# Nanobody mutations against a Flavobacterium endonuclease

The target is an endonuclease from Flavobacterium.

Target sequence: MFQTVGEHNYFVYILTNKSKSVLYIGFTTNLKDRLHFHQNQEAHSKSFTARYNCFYLIYWEHYTDVQLAIDRETQLKKWSRIKKDDLINKINPDWRFLNEEI

Starting nanobody, numbered sequentially along the chain: QVQLQESGGGLVQAGGSLRLSCAASERISGGYVVGWFRQAPGREREFLAQITWGRGYTYYAESVKDRTTISRDNAKNTVYLEMNNLNADDTGIYFCAARLGMKLGKASYYSYWGQGTQVTVSS

Predicted starting complex, target first:
Amino acid sequence: MFQTVGEHNYFVYILTNKSKSVLYIGFTTNLKDRLHFHQNQEAHSKSFTARYNCFYLIYWEHYTDVQLAIDRETQLKKWSRIKKDDLINKINPDWRFLNEEI
Amino acid sequence: QVQLQESGGGLVQAGGSLRLSCAASERISGGYVVGWFRQAPGREREFLAQITWGRGYTYYAESVKDRTTISRDNAKNTVYLEMNNLNADDTGIYFCAARLGMKLGKASYYSYWGQGTQVTVSS
């Protein structure tokens, strides 16, 4: 069971596809539910994650302040691919899929 | 609420080793990261190492990387810190802490803190 901290939980996360060629940056108040949603989108969905099969969690952050989480999501979306890779490589160097660990 | 308790501190001779334990009061979910910090007198808390509870991924501060090991025992709900070749600069209060997420490095990211254990390195 995924544990949370108090009443205010905000998550910024990075997904990838199976071949690890594409990254998606997201924000949510319930990471487990959001990962389930990404994996179960209909085949004709227009969303980025459905179009690129971007369902695999490789990195995530937690905040209790919504504005800090929003600012971080915005920052990460502006980063080059190289900067995102560097962030991921520091803590998840094997780019293992973390979906079952949360 | 997760409660953390450090143990294993005390007086250590220079050149020796420390081995600290951090026991959690309840089972830690796989989404948590446990870290170790230390605080020398008059200084800010310094990050030493962290480990993800799920896969056991470790990250070490560069200043201690070559002589420090963090590990965990899921069955005992415990995280360990070992540090070798101690010197006087390693004297301080050592804290374990826990948080959700993977962001590195700052004490302010951690939500649960132990009370700390004193390590004193004598010459």

All structures and binding outcomes here are computed, not measured.

## CDR2 and CDR3

What is T to N at position 52 likely to do to binding? The binder's T52, in CDR2, has no steady target contact.

Prediction: Likely diminish it, so the starting design remains the incumbent. N52 makes no steady contact either. Binder G31 loses its backbone hydrogen bond to target E101 and binder S111 leaves target V5, suggesting an indirect effect.

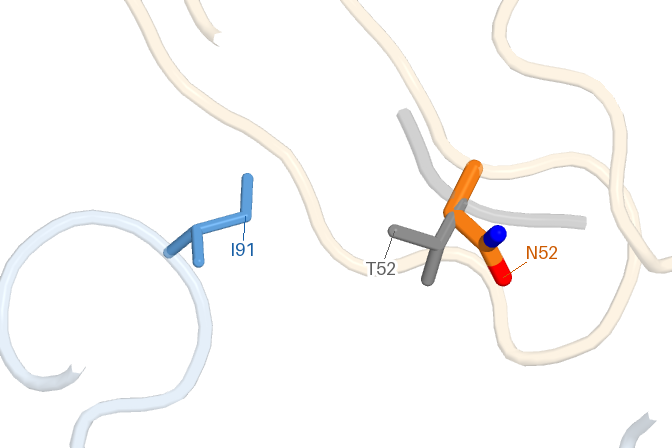
T to N at position 52 near target I91, with the old side chain gray, the new one orange and target residues blue. Each close-up shows one of several predicted models, with close polar atoms joined by dashes; the discussion ignores those that don't recur across predictions.

Is affinity gained or lost by combining T to N at position 52, R to L at 55, K to G at 103 and K to R at 106? Binder R55 forms a salt bridge with target E101 but lies near the like-charged R96. Binder K103 touches target E61 and hydrogen-bonds to Y63, close to the positive R72. Positions 52 and 106 have no steady contact.

Prediction: Affinity is gained, and all four mutations enter the incumbent. L55 rests against target L98 and E101, G103 only grazes the surface, and N52 and R106 make no steady contact. Binder Y57 shifts its hydrogen bond from target R96 to D94 and adds contact with N92 and P93. Relief of charge repulsion may help, but no single mutation can be credited.

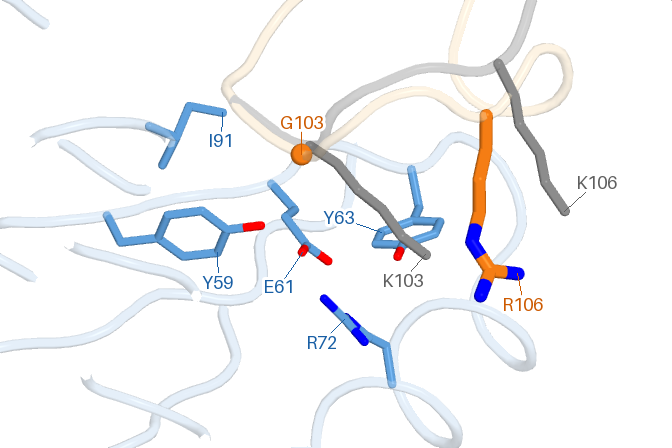
K to G at position 103 and K to R at 106, with target Y59, E61, Y63, R72 and I91.

Does G to Y at position 103 loosen the binder's hold? G103 brushes target Y59, W60, E61 and I91.

Prediction: No, the hold is about the same, and the incumbent stays. Y103 lies against target E61 and H62, and both it and binder R99 hydrogen-bond to the H62 backbone, while binder L100 loses target F2. The ring apparently fits, but extra contacts need not bring a gain.

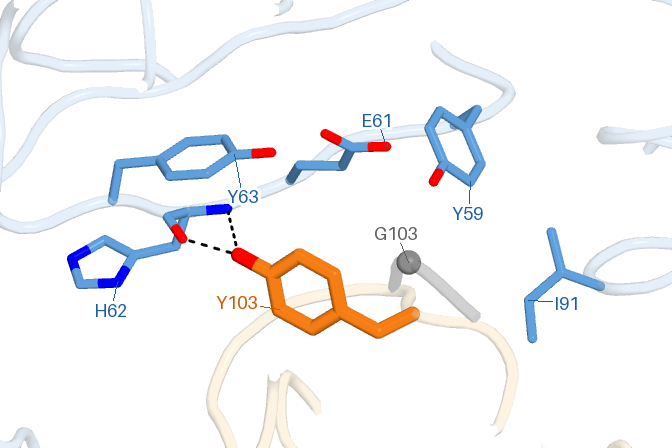
G to Y at position 103, with target Y59, E61, H62, Y63 and I91.

How is G to M at position 101 likely to affect binding? The binder's G101, in CDR3, makes only faint contact with target W60.

Prediction: Likely diminish it greatly. The mutant has no reliable docked position and is dropped. Glycine may be needed because there is little room beside the target strand, or because the loop requires its backbone flexibility.

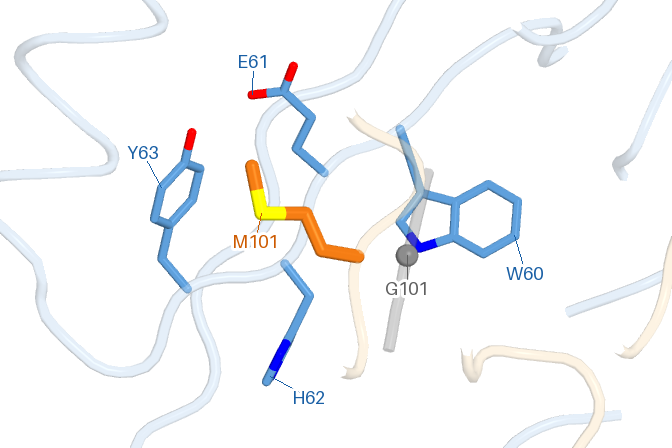
G to M at position 101, with target W60, E61, H62 and Y63.

Does affinity rise or fall with G to R at position 31, Y to H at 59, G to L at 101 and L to M at 104? Binder G31 grazes target F2 and W60, and G101 also grazes W60. Binder Y59 leans on target K90, and L104 on the helix residues L87, K90 and I91.

Prediction: It falls steeply, and the incumbent stays. No dependable complex emerges. Replacing G101 is a plausible cause, given the previous mutant, but the other mutations may contribute.

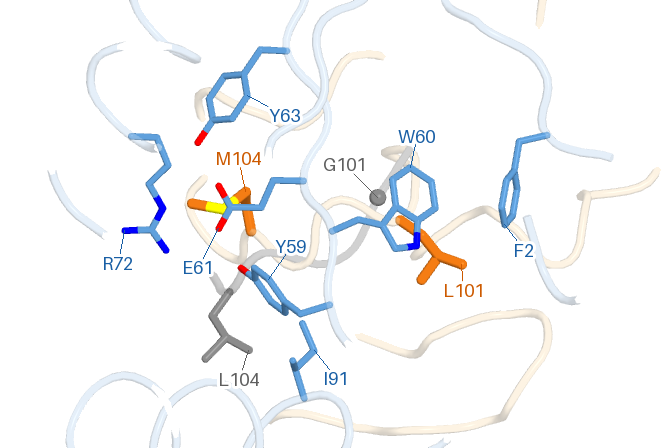
L to M at position 104 and G to L at 101, laid onto the incumbent's pose, with target Y59, W60, E61 and I91.

## The target's C-terminal loop and central strand

Does F in place of L weaken the hold, in the mutation L to F at position 55? Binder L55 sits against target L98 and E101.

Prediction: Yes, the hold is reduced, and L55 stays. F55 keeps those partners and also reaches target R96. The flat, bulky ring may suit this spot less well than leucine does.

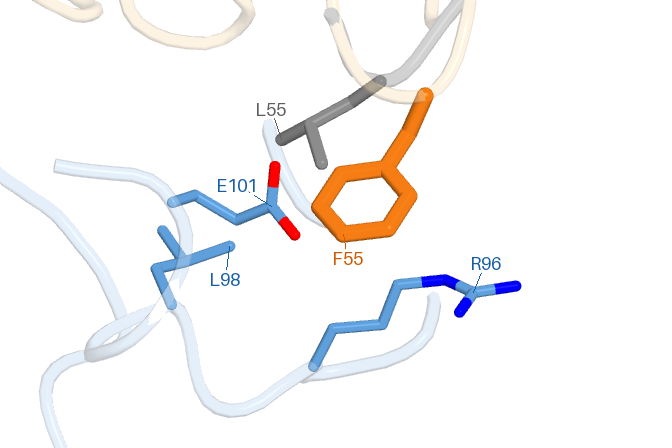
L to F at position 55, with target R96, L98 and E101.

What about L to M at position 55, replacing the same leucine beside target L98 and E101?

Prediction: Binding likely diminishes, so the incumbent stays. M55 also adds target R96, and binder S29 and Y57 gain hydrogen bonds to target M1 and N92. The contacts do not explain the loss, though the result suggests that hydrophobicity alone is not enough here.

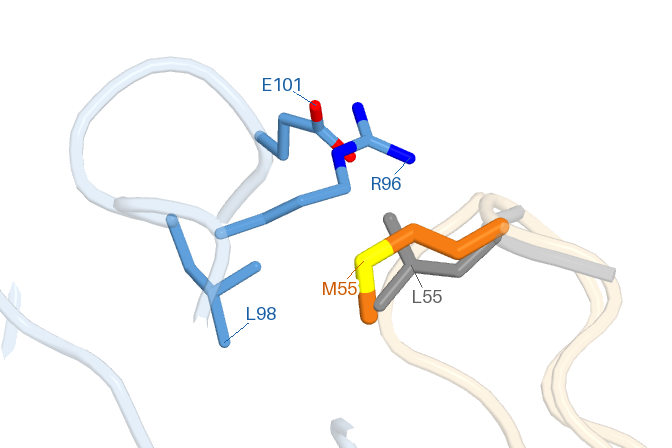
L to M at position 55, with target R96, L98 and E101.

Is affinity gained or lost with G to A at position 30, L to K at 55, Y to D at 59 and L to G at 104? Binder G30 has no steady contact. L55 meets target L98 and E101, while binder Y59 and L104 cover the target helix around K90.

Prediction: Much affinity is lost, and the mutant, which cannot be placed with confidence, is discarded. It strips nonpolar surface from the helix contact and returns a positive charge near target R96. Either could matter.

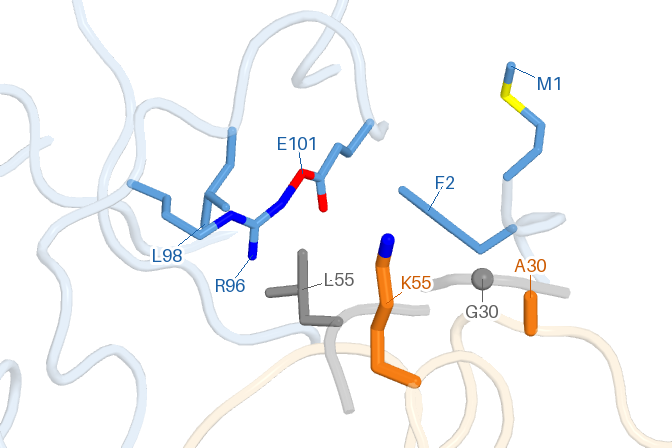
L to K at position 55 and G to A at 30, with target M1, F2, R96, L98 and E101.

Does M to P at position 102 reduce the hold? Binder M102 nestles among target Y59, W60, I91 and L98, and its backbone hydrogen-bonds to that of W60.

Prediction: Yes, drastically, and M102 stays. The model finds no convincing pose. Proline lacks both a backbone NH and methionine's reach, so it probably disrupts the pairing with the strand as well as the hydrophobic packing.

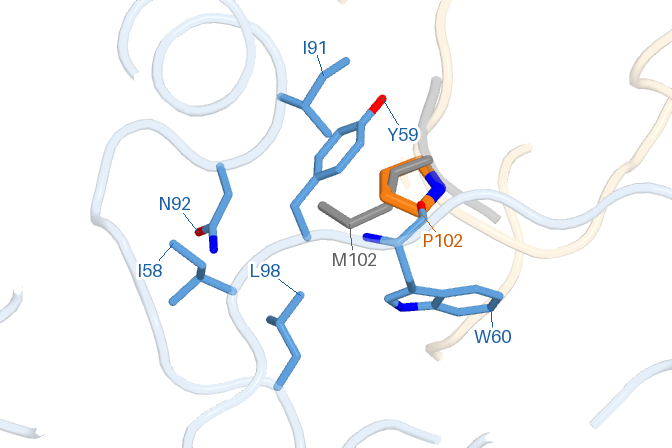
M to P at position 102, with target Y59, W60, I91 and L98.

What are L to I at position 55, Y to Q at 57, Y to H at 59 and G to H at 101 likely to do together? Binder Y57 lies along target N92, P93, D94 and R96, hydrogen-bonding to D94. Binder L55 touches target L98 and E101, binder Y59 touches K90, and binder G101 skims W60.

Prediction: Likely diminish binding severely, so none is kept. The binding mode becomes uncertain. G101 is again replaced, and losing the broad ring of Y57 could add to the damage.

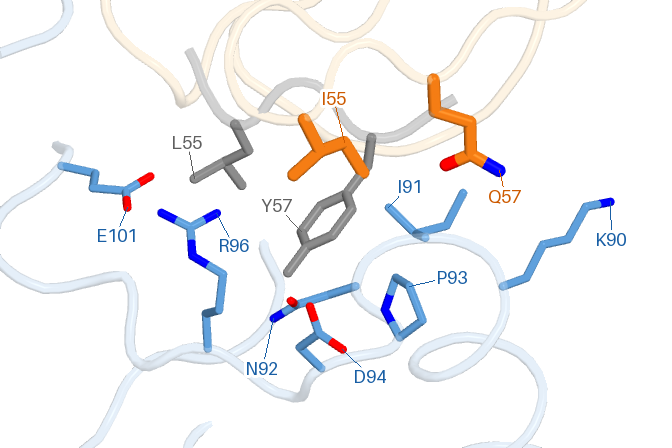
Y to Q at position 57 and L to I at 55, with target N92, P93, D94, R96 and E101.

Does affinity go up or down with Y to K at position 32, L to V at 55, L to N at 104 and Y to F at 109? Binder Y32 hydrogen-bonds to the backbone of target Q3, and Y109 rests on target Y63. Binder L55 touches target L98 and E101, and L104 touches L87, K90 and I91.

Prediction: It goes far down, and the incumbent stays. K32 moves to target F2, and F109 keeps Y63. V55 touches only target R96, while N104 leaves the helix and just grazes target Y59. Lost leucine packing is a likely cause, although the mutations are not separated.

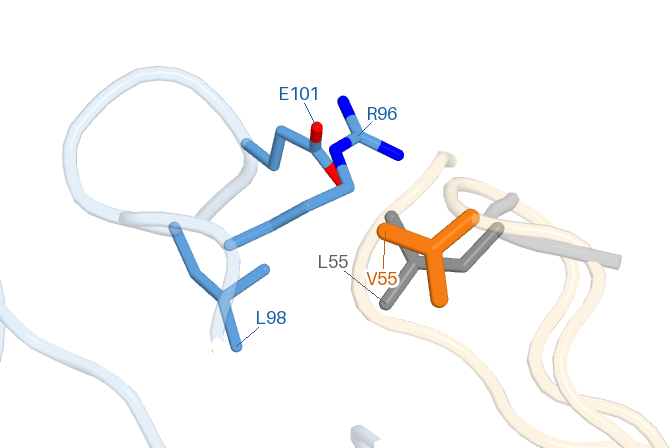
L to V at position 55, with target R96, L98 and E101.

## CDR1 and the flanks of CDR3

Does G to D at position 31 weaken the hold? Binder G31 lightly touches target F2 and W60.

Prediction: Yes, greatly, and G31 stays. D31 presses on target M1, F2 and W60 and hydrogen-bonds to the F2 backbone, while binder Y57 loses target R96 and gains I91. Despite the added contacts, a carboxylate may be costly in these largely nonpolar surroundings, or the loop may need glycine.

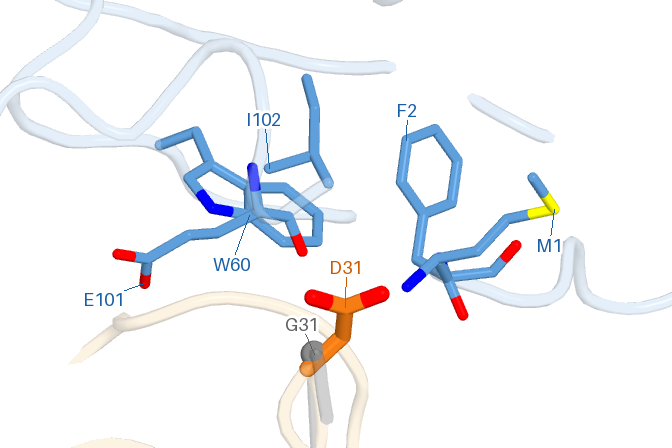
G to D at position 31, with target M1, F2, W60 and E101.

What is S to V at position 111 likely to do? Binder S111 hardly reaches target V5.

Prediction: Likely nothing, so the incumbent stays. V111 packs against V5, and binder S29 meets target Q3. These contacts may be too peripheral to matter.

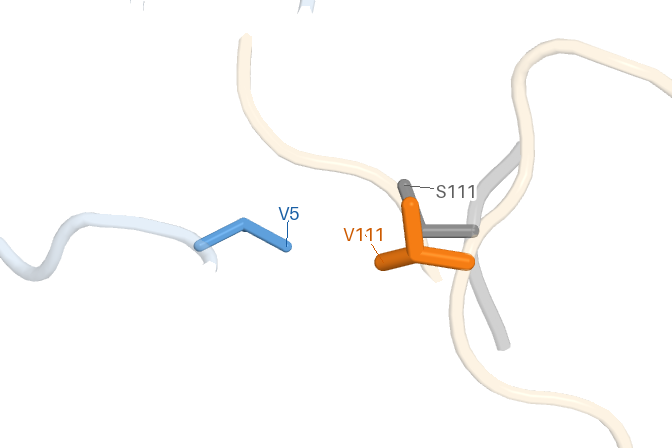
S to V at position 111, with target V5.

Is affinity gained or lost with G to K at position 30? Binder G30 has no lasting contact with the target.

Prediction: It is gained, and this mutant becomes the incumbent. K30 hydrogen-bonds to the backbone of target E100 and lies against E101. A long, positive side chain plausibly suits this acidic tail, although no salt bridge appears.

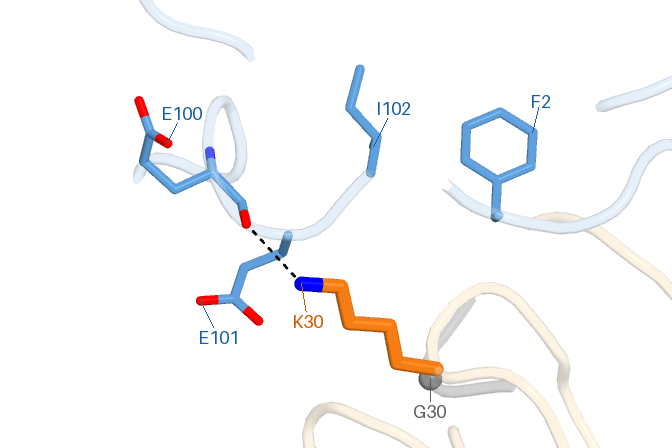
G to K at position 30, with target F2, E100, E101 and I102.

Does R to A at position 99 reduce the hold? Binder R99 only skims target H62.

Prediction: No, the hold becomes firmer, and A99 joins the incumbent. A99 has no steady contact itself, but binder R106 now forms a salt bridge with target E61 and a hydrogen bond to Y63, despite nearby R72. Binder K30 loses its hydrogen bond, and L100 leaves target V5. Removing the bulky arginine may let CDR3 settle differently.

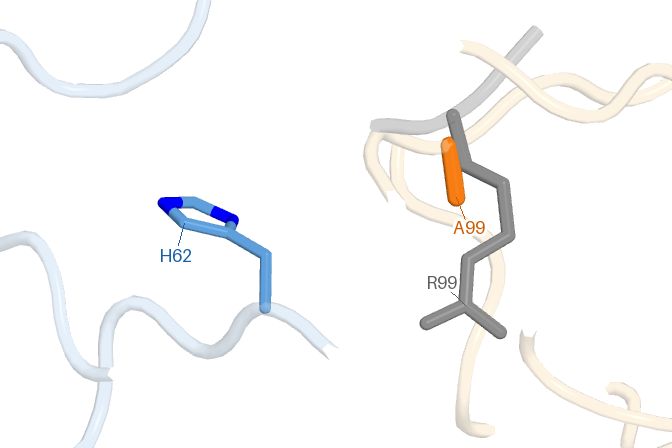
R to A at position 99, with target H62.

What is E to I at position 26 likely to do to binding? Binder E26 makes no steady target contact.

Prediction: Likely nothing, and the incumbent stays. I26 also stays clear of the target, which probably explains the indifference.

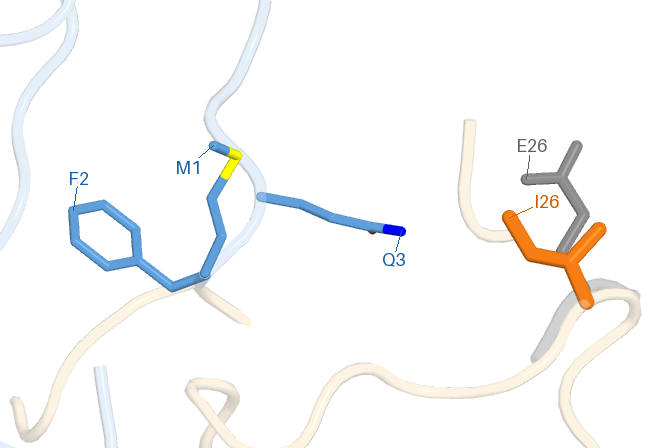
E to I at position 26, with target M1, F2 and Q3.

## The whole interface

The best design carries G to K at position 30, T to N at 52, R to L at 55, R to A at 99, K to G at 103 and K to R at 106. It is predicted to bind far better than the start, with a confidently modelled interface.

Final sequence: QVQLQESGGGLVQAGGSLRLSCAASERISKGYVVGWFRQAPGREREFLAQINWGLGYTYYAESVKDRTTISRDNAKNTVYLEMNNLNADDTGIYFCAAALGMGLGRASYYSYWGQGTQVTVSS

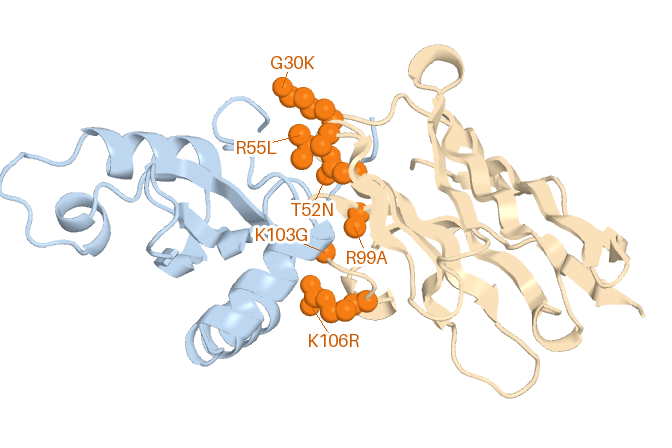
The final complex, with the target pale blue, the binder pale orange and side chains that differ from the start as orange spheres.

What does this target want from a binder?

The predictions favor a hydrophobic CDR3 along the target strand. Binder M102 packs among target Y59, W60, I91 and L98 and pairs with the W60 backbone, L100 covers W60 and H62, and glycine stays between them. At target E61 and Y63, the modelled partners are binder R106 and Y109, with a small residue preferred at binder position 99.

Binder L104 and Y59 supply nonpolar surface to the helix around target K90, and Y57 lays its ring along the following loop, though these are changed only in groups. Toward the target's tail, the predictions favor leucine at binder position 55 over phenylalanine or methionine, and lysine at 30 beside target E101.

They disfavor large side chains at binder position 101, proline at 102 and aspartate at 31. N52 is unfavorable on its own and may simply be a passenger. The mutations to Y103, V111 and I26 bring no predicted benefit, and added contacts alone are a poor guide.